Structural biologist: The target is an ATP synthase F1 complex delta/epsilon subunit N-terminal domain-containing protein from unclassified Candidatus Omnitrophota.

Its sequence is: MAPSYKLRVITPHGEAYSGDVTHTLLPAEDGLVGVLAHHAPYVTSSQGGPLRIRETDGSEKVFRVGIGFFEVAHNEATFLTQSFTSTLSH

The starting antibody Fv, numbered sequentially along each chain, is: VH: DVKLVESGGGLVKLGGSLKLSCAASGFTFERNYMSWVRQTPEKRLELVAVIMRTGVPIYYPDTVKGRFTISRDNAQNTLYLQMSSLKSEDTALYYCARIELKYGLLLGYWGQGTTLTVSS VL: DVVMTQTPLSLPVSLGDQASISCRSSQSLDYEGEKASLHWYLQKPGQSPKLLIYKVSNRDSGVPDRFSGSGSGTDFTLKISRVEAEDLGVYFCSQSTLVPITFGGGTKLEIK

The two are predicted to dock like this:
Amino acid sequence: MAPSYKLRVITPHGEAYSGDVTHTLLPAEDGLVGVLAHHAPYVTSSQGGPLRIRETDGSEKVFRVGIGFFEVAHNEATFLTQSFTSTLSH
Amino acid sequence: DVKLVESGGGLVKLGGSLKLSCAASGFTFERNYMSWVRQTPEKRLELVAVIMRTGVPIYYPDTVKGRFTISRDNAQNTLYLQMSSLKSEDTALYYCARIELKYGLLLGYWGQGTTLTVSS
Amino acid sequence: DVVMTQTPLSLPVSLGDQASISCRSSQSLDYEGEKASLHWYLQKPGQSPKLLIYKVSNRDSGVPDRFSGSGSGTDFTLKISRVEAEDLGVYFCSQSTLVPITFGGGTKLEIK
């Protein structure tokens, strides 16, 4: 069983995504950053771009996020963003 | 019950500095985003700052950026606003407010406020 | 920034009257089939603002059903079906659809 953490994506209208994930690849200010379970406390700004996640069942999803901030601490992560749209995943 | 109590307001000269505090109780402070909102003498409301659970500020309006710093002490359940280079337009009643992320950046609970008066 | 304009600035009423308060935004607050993040607060005399209605039409816990909200796009309305003394104060609309959160200028509901 791969370790997981709770990911929430918050837009101005509320919680656009909530799920248990094993990996998040997020568009940080200097490039893509991967976040695994039990990551040390981390905060970054984001100019927007693709957000890739792997859910606990092994499936991968890709979204597009706008400008915002990501934080992870205590095995919980929040992406606060101005926009969130689903894209087709491979 | 949720309770937010601001303190530290007062009379300050132009260009001066002051630090506001907000004591929180009745909820898990460290798991909530927090904010400061001010109400001018004309009764207008303006968002002043927003801070993440981890203590990283994520918003200041241009009117205060570089002069105001929001911070928090999760061990003491306290939110702060450090203000410097104060201007007459900073005169206001300052509220501490809890953000309800489930509905976006909704300002769901407000304290009673503390007054800052900036004199010439 | 999104400018929120409330009318009227002052609304004198008799107890038991219906009251209607308008809030207009400078940009559309519509978002892909979702209700706008448009909220209403009541600030009673000597008190801080308290949430009344969130996301256009949802009453906060404990808010009487004589309060109702409606609207979309740029035009929003708060109605009070029968004004009671406890309803007096200043009403603010606020939007959180677009950054930053902005507030209307307030409408004072007062006795004639």
């Amino acid at each position: 069983m791969a370790p997981s953490y709770k990911l929430r994506v918050i837009t101005p209208h509320g919680e656009a995504y909530s799920g248990d994930v094993t990996h998040t690849l997020l568009p940080a200010e200097d490039g893509l950053v991967g976040v695994l379970a039990h990551h040390a406390p981390y905060v970054t700004s984001s100019q927007g771009g693709p957000l890739r996640i792997r859910e606990t069942d092994g499936s991968e999803k890709v979204f597009r996020v706008g400008i915002g901030f990501f934080e992870v601490a205590h095995n919980e992560a929040t992406f606060l963003t101005q926009s969130f749209t689903s894209t087709l995943s491979h | 019950d949720v309770k937010l109590v601001e303190s530290g307001g007062g009379l300050v000269k132009l260009g001066g500095s002051l630090k506001l505090s907000c004591a929180a109780s009745g909820f898990t402070f460290e798991r909530n985003y927090m904010s400061w909102v001010r109400q001018t003498p004309e009764k207008r409301l303006e968002l002043v700052a927003v801070i993440m659970r981890t203590g990283v500020p994520i918003y200041y309006p241009d009117t205060v950026k570089g002069r105001f710093t929001i911070s928090r002490d999760n061990a003491q359940n306290t939110l702060y606003l450090q203000m410097s280079s104060l201007k007459s337009e900073d005169t206001a009643l300052y509220y501490c407010a809890r953000i309800e992320l489930k509905y976006g950046l909704l300002l769901g609970y407000w304290g009673q406020g503390t007054t800052l008066t900036v004199s010439s | 920034d999104v400018v929120m304009t409330q009318t009227p600035l002052s609304l004198p009423v008799s107890l038991g009257d219906q009251a209607s308060i308008s809030c207009r935004s400078s940009q559309s607050l519509d978002y892909e089939g979702e209700k706008a993040s448009l909220h209403w607060y009541l600030q009673k005399p000597g008190q801080s603002p308290k949430l009344l209605i969130y996301k256009v039409s949802n009453r906060d816990s404990g808010v009487p059903d004589r309060f109702s909200g409606s609207g979309s796009g740029t035009d929003f309305t708060l109605k009070i079906s029968r004004v009671e003394a406890e309803d007096l104060g200043v009403y603010f609309c606020s939007q959180s659809t677009l950054v930053p959160i902005t507030f209307g200028g307030g409408t004072k509901l007062e006795i004639k």

Every structure and binding outcome here is computed, not measured.

Biochemist: The first trial is H:L105Y/L:E34L/L:K35E, with H: and L: marking the antibody's heavy and light chains and target residues left unprefixed. H:L105 grazes L80, while L:E34 and L:K35 brush H13. What happens?

Structural biologist: Predicted binding is stronger, and all three swaps carry forward. H:Y105 packs against I10, T11 and P12 and hydrogen-bonds to the backbone of I10 and T81. L:L34 rests on H13, to which L:E35 makes a backbone hydrogen bond. The tyrosine's reach is a plausible reason, though no swap is isolated.

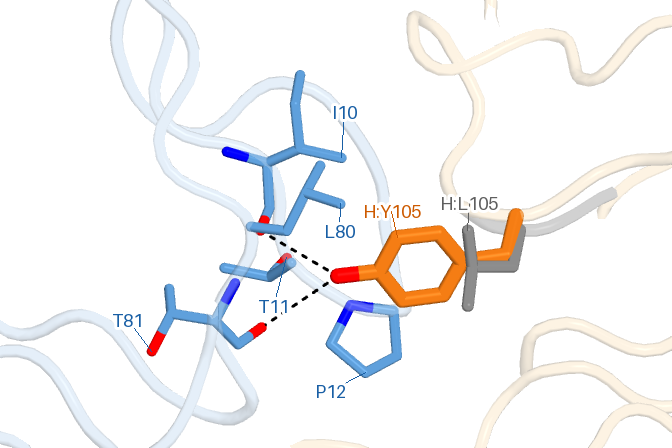
H:L105Y beside I10, T11, P12, L80 and T81, with the old side chain gray, the new one orange and target residues blue. These views use one predicted model apiece and draw its polar contacts as dashes; the discussion ignores those that don't recur across predictions.

Biochemist: What about H:R53N/L:Y31R/L:L34V? H:R53 forms salt bridges with E71 and E76. L:Y31 lies against T11, P12 and H13 and hydrogen-bonds to the Q82 backbone, and L:L34 touches H13.

Structural biologist: Predicted affinity is far lower, and the antibody has no reliable placement. Removing charge pairing and aromatic packing together may be too much, but the causes can't be separated.

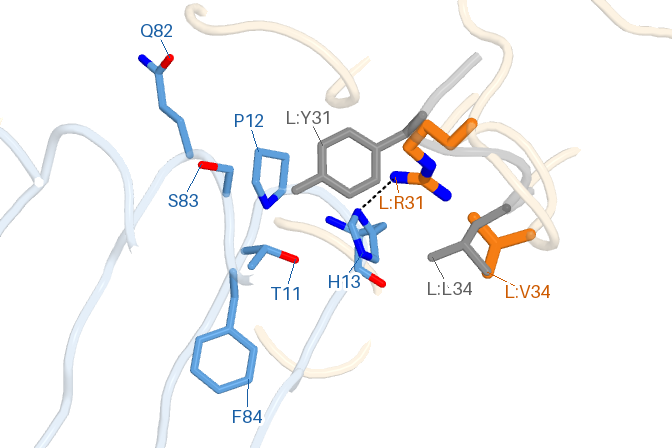
L:Y31R/L:L34V near T11, P12, H13, Q82, S83 and F84.

Biochemist: Next is H:G104V/L:Y31K/L:K55Y. H:G104 skims the stretch from T11 to G14, L:Y31 covers P12 and its neighbors, and L:K55 packs against H13 and hydrogen-bonds to its backbone.

Structural biologist: This is predicted to be very harmful, and the binding geometry becomes uncertain. Valine may crowd the space beside the glycine, or the loss of either light-chain contact may be responsible.

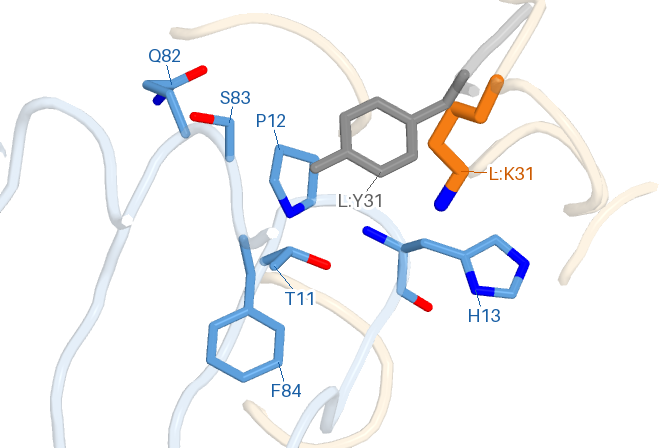
L:Y31K laid onto the earlier design's pose, with T11, P12, H13, Q82, S83 and F84.

Biochemist: And L:Y31L alone, replacing the ring that spans T11 to H13 and bonds to Q82?

Structural biologist: Predicted binding is much weaker. Leucine makes no lasting contact, and H:Y105 loses its bond to T81. Hydrophobicity alone seems insufficient here, since tyrosine offers both a flat face and a hydroxyl that can reach the backbone.

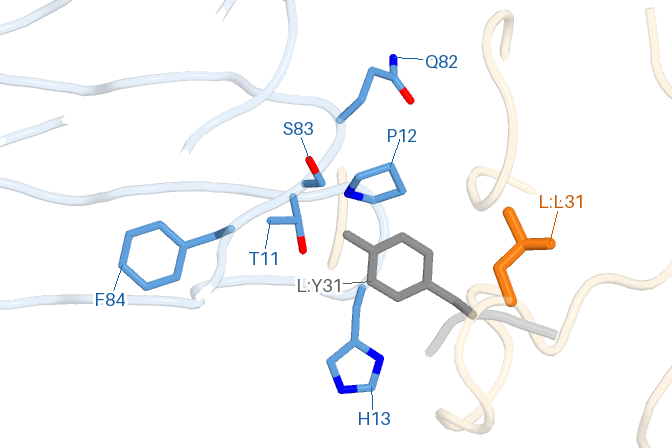
L:Y31L with T11, P12, H13, Q82, S83 and F84.

Biochemist: H:T54 in CDR-H2 packs against E71 and hydrogen-bonds to it. How does H:T54N fare?

Structural biologist: It is predicted to impair binding severely, leaving no trustworthy model of the complex. Asparagine can also donate hydrogen bonds, so the exact geometry may matter more than polarity.

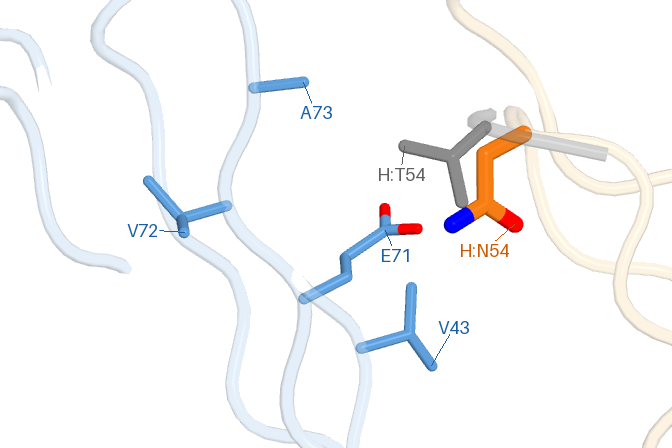
H:T54N beside V43, E71, V72 and A73.

Biochemist: L:S37 in CDR-L1 hydrogen-bonds to the P12 backbone. What does L:S37R do?

Structural biologist: Predicted affinity drops sharply, and where the antibody sits is unclear. A long, charged side chain probably cannot fit where serine tucks against the loop.

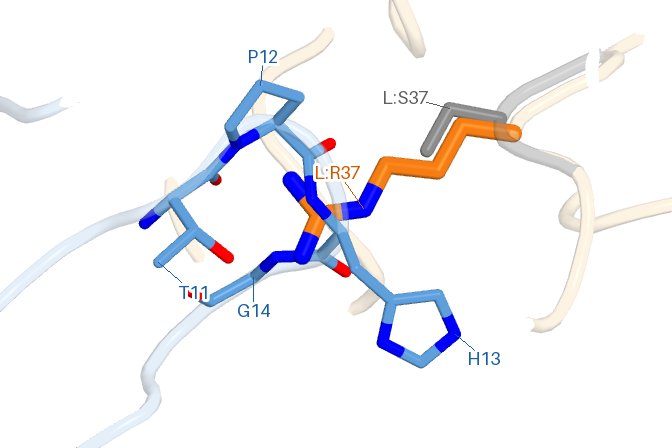
L:S37R laid onto the earlier design's pose, with T11, P12, H13 and G14.

Biochemist: Then comes H:M52L, where the methionine leans on E71.

Structural biologist: That is predicted to be helpful, and it joins the best design so far. Leucine touches V43 as well as E71, while H:Y33 gains packing against E71 and H:Y105 against L80. A less flexible side chain of this shape may seat the heavy chain more snugly on the strands.

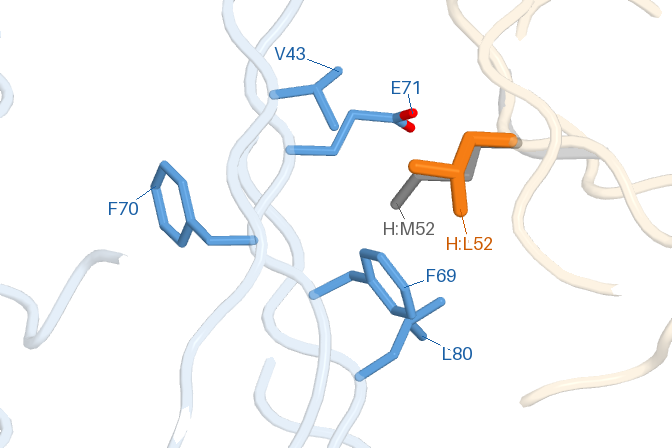
H:M52L among V43, F69, F70, E71 and L80.

Biochemist: How about H:R53I/H:V56A/H:L101Y? H:R53 pairs with E71 and E76 but lies near the like-charged R8. H:V56 touches V43, and H:L101 sits on I10 and L80.

Structural biologist: Predicted binding is weaker. H:I53 retains packing and a backbone bond with E71 but cannot form salt bridges, and H:Y101 trades L80 for R8. H:A56 still reaches V43, though H:L52 and H:T54 no longer do. Poorer hydrophobic packing could matter as much as the lost charge.

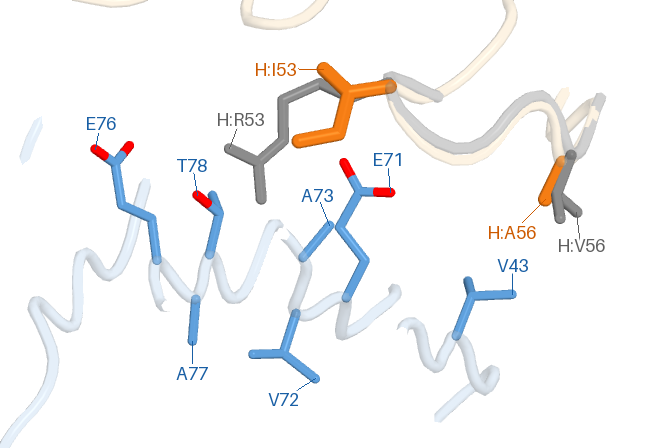
H:R53I/H:V56A with V43, E71, V72, A73, E76, A77 and T78.

Biochemist: H:R53S/H:T54Q changes that arginine together with the threonine, which touches V43 and bonds to E71. What is the result?

Structural biologist: The pair is predicted to be harmless but no gain, so it is left out. H:S53 hydrogen-bonds to E71, and H:Q54 makes a backbone bond to E71 while packing against it and A73. These may offset the lost salt bridges and some lost packing by H:L52 and H:Y105. Why glutamine is tolerated here when asparagine alone is not remains unexplained.

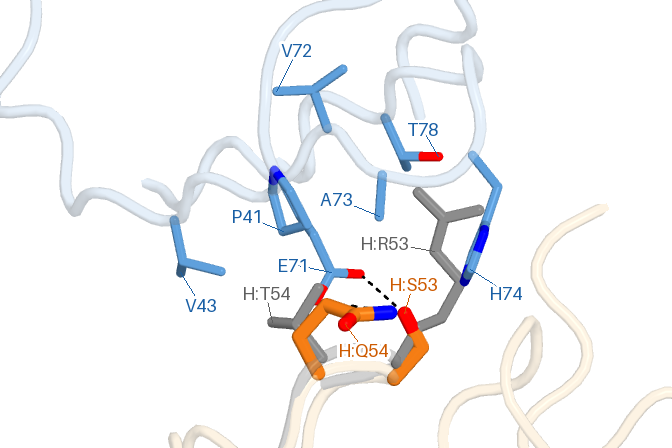
H:R53S/H:T54Q with P41, V43, E71, V72, A73, H74 and T78.

Biochemist: H:E30 in CDR-H1 only grazes H74. What follows from H:E30S?

Structural biologist: Predicted affinity is about the same, and the glutamate stays. Serine makes no persistent contact, and H:R53 exchanges a bond to the E76 backbone for one to T78. The position looks peripheral.

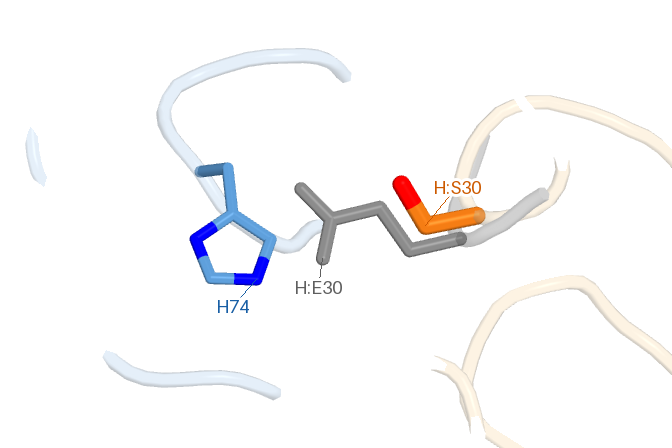
H:E30S near H74.

Biochemist: Now take H:Y33F/H:L101E/L:Y31Q. H:Y33 hydrogen-bonds to E71 and packs against it and L80. H:L101 covers I10 and L80, and L:Y31 contacts P12, H13 and Q82.

Structural biologist: Together they are predicted to impair binding greatly. H:F33 rests on T78 and L80 but loses E71. H:E101 gains a salt bridge with R8 at the cost of its hydrophobic contacts, and L:Q31 finds no stable partner. Given the L:Y31L result, losing that tyrosine might be enough by itself.

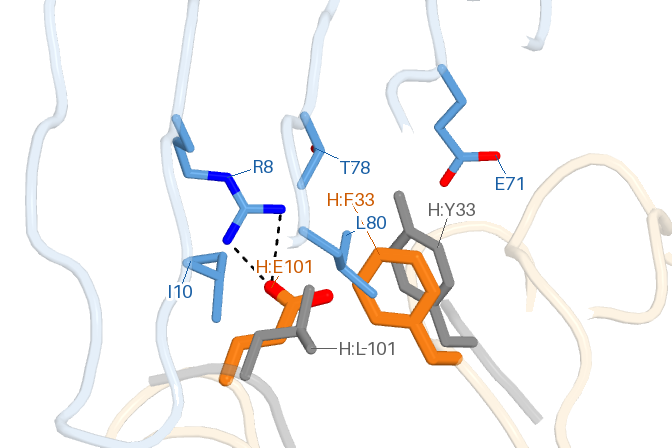
H:Y33F/H:L101E with R8, I10, E71, T78 and L80.

Biochemist: And H:Y33F/H:L101H/H:Y105F? That alters the same heavy-chain pair, plus the tyrosine that bonds to the I10 and T81 backbone.

Structural biologist: Predicted binding is far weaker. Both phenylalanines pack against I10 and L80, and H:F105 keeps P12, but the tyrosines' hydrogen bonds are gone. H:H101 touches I10 and bonds to E15 while leaving L80. The hydroxyls probably matter, although the histidine may share the blame.

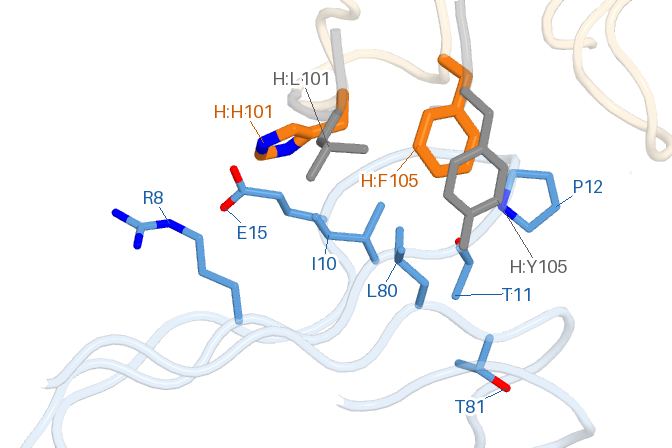
H:L101H/H:Y105F with R8, I10, T11, P12, E15, L80 and T81.

Biochemist: L:S96 in CDR-L3 makes only glancing contact with P12. What about L:S96E?

Structural biologist: Predicted affinity is much lower. Glutamate also just brushes P12, so the contacts don't explain it. An unpaired charge in a confined space is one possibility.

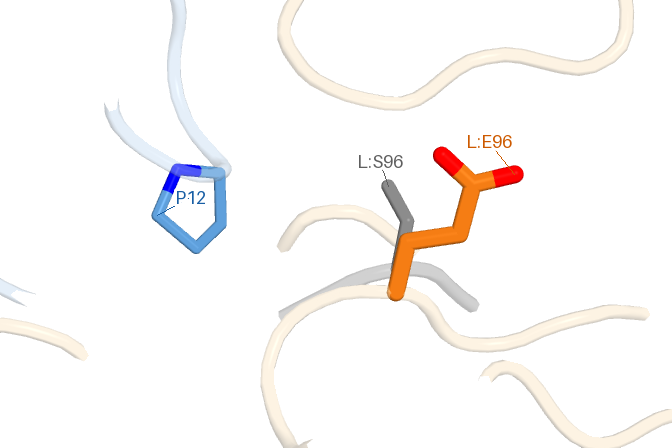
L:S96E near P12.

Biochemist: Next is H:L52I/L:E32K/L:E35Y. H:L52 packs against V43 and E71, while L:E32 skims S83 and L:E35 skims H13.

Structural biologist: The set is predicted to be very harmful and yields no dependable binding arrangement. Isoleucine branches closer to the backbone and may fit poorly, but CDR-L1 also changes considerably in charge, so the cause is unresolved.

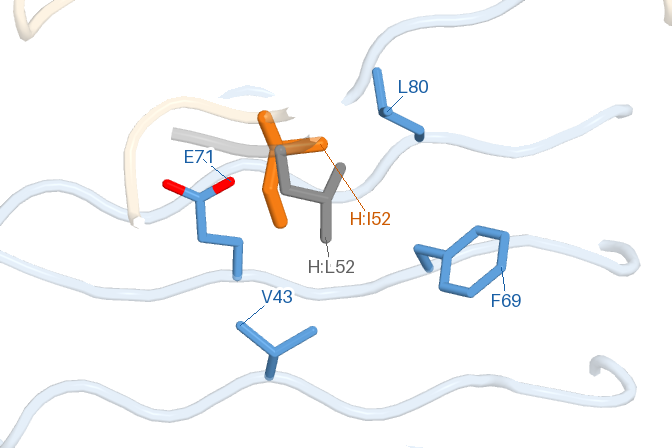
H:L52I with V43, F69, E71 and L80.

Biochemist: H:Y105 spans I10, T11, P12 and L80, with its bonds to the target backbone. What does H:Y105P do?

Structural biologist: Predicted binding is weaker. Proline keeps only P12, consistent with the tyrosine's reach being useful. H:K102 gains a backbone-to-backbone bond with E15 and L:Y31 picks up T11, which may cushion the loss.

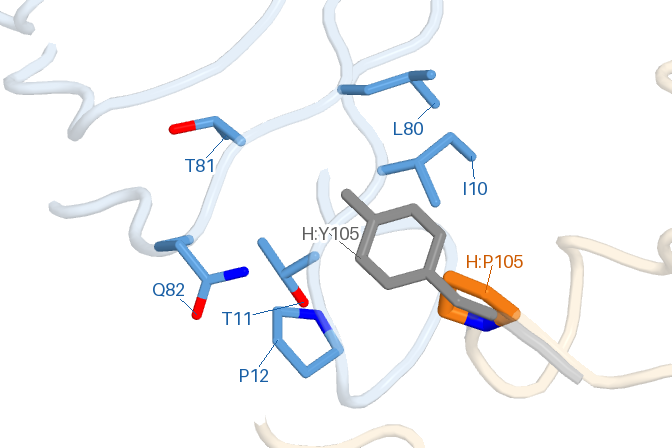
H:Y105P with I10, T11, P12, L80, T81 and Q82.

Biochemist: Consider L:S37P/L:T97L. The serine bonds to the P12 backbone, and the threonine lightly touches P12 and Q82.

Structural biologist: This is predicted to improve binding and becomes the best design so far. Both new side chains pack against P12, and L:L97 makes a backbone hydrogen bond to Q82. Nonpolar enclosure of the target's proline seems to outweigh the serine's lost bond, though neither swap can be credited alone.

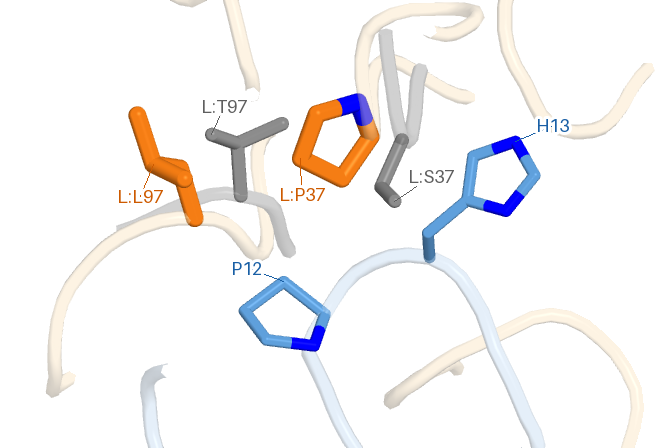
L:S37P/L:T97L beside P12 and H13.

Biochemist: What about H:T54D/H:G104L? The threonine contacts V43 and bonds to E71, and the glycine lies just off T11 to G14.

Structural biologist: Predicted affinity falls steeply, with no convincing placement on the target. Aspartate could repel E71, and leucine could crowd the loop, as suspected for valine. Either might suffice.

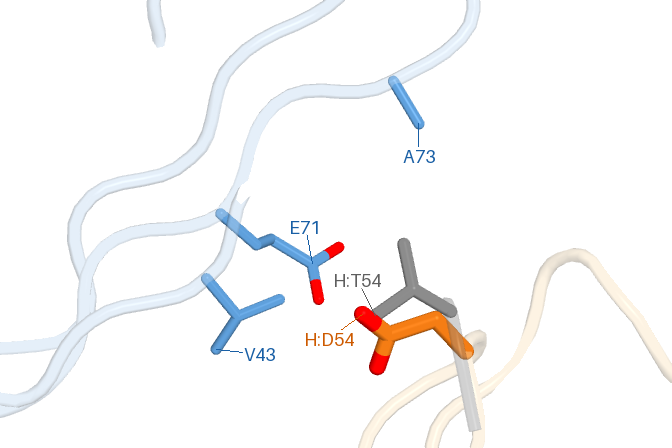
H:T54D near V43, E71 and A73.

Biochemist: H:I99 in CDR-H3 has no consistent contact with the target. How does H:I99V fare?

Structural biologist: Predicted binding is essentially unchanged, and isoleucine stays. Valine doesn't engage the target either, which probably explains why trimming a methyl group matters so little.

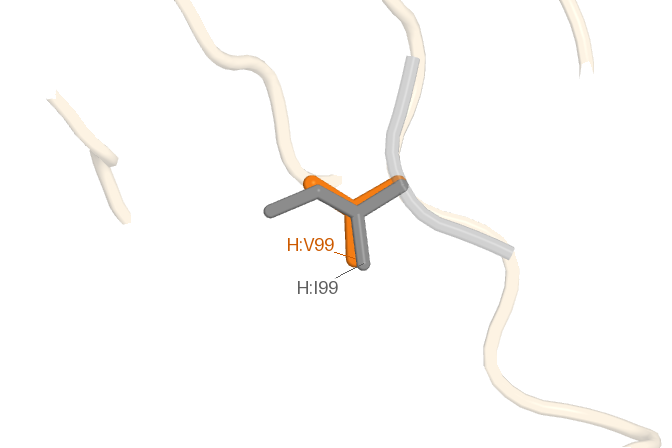
H:I99V, with no target residue close enough to draw.

Biochemist: Which design is best overall?

Structural biologist: The one carrying H:M52L/H:L105Y/L:E34L/L:K35E/L:S37P/L:T97L. Its predicted binding is far stronger than the starting design's, and its interface is modelled with confidence.

Its sequence is: VH: DVKLVESGGGLVKLGGSLKLSCAASGFTFERNYMSWVRQTPEKRLELVAVILRTGVPIYYPDTVKGRFTISRDNAQNTLYLQMSSLKSEDTALYYCARIELKYGYLLGYWGQGTTLTVSS VL: DVVMTQTPLSLPVSLGDQASISCRSSQSLDYEGLEAPLHWYLQKPGQSPKLLIYKVSNRDSGVPDRFSGSGSGTDFTLKISRVEAEDLGVYFCSQSLLVPITFGGGTKLEIK

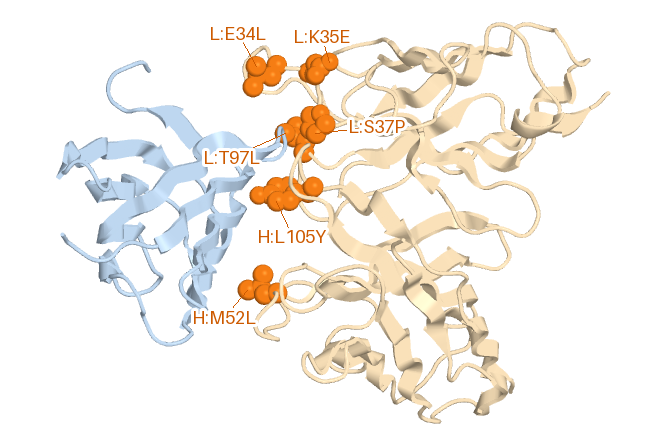
The final complex, with the target pale blue, the antibody pale orange and side chains that differ from the start as orange spheres.

Biochemist: So what does this target want from a binder?

Structural biologist: The predictions favor enclosing the P12 and H13 loop with aromatic and nonpolar side chains: L:Y31, L:L34, L:P37, L:L97 and H:Y105, with L:K55 bonding to the H13 backbone. Tyrosine suits L:31 and H:105, apparently because it both packs and hydrogen-bonds to the target's backbone.

On the strands, they favor hydrophobic cover, with H:L101 on I10 and L80, H:L52 and H:V56 on V43, and H:I58 on F69. E71 takes hydrogen bonds from H:Y33 and H:T54. H:R53 pairs with E71 and E76, and H:R31 with E76, although serine at H:53 with glutamine at H:54 does about as well.

They argue against replacing L:Y31 or H:Y105, and against arginine at L:37, glutamate at L:96 or asparagine at H:54. Aspartate at H:54, bulk at H:104, removing the H:Y33 hydroxyl and polar residues at H:101 also look unfavorable, though those appear only in combinations. Even a position that scarcely contacts the target may have no room for a larger or charged side chain.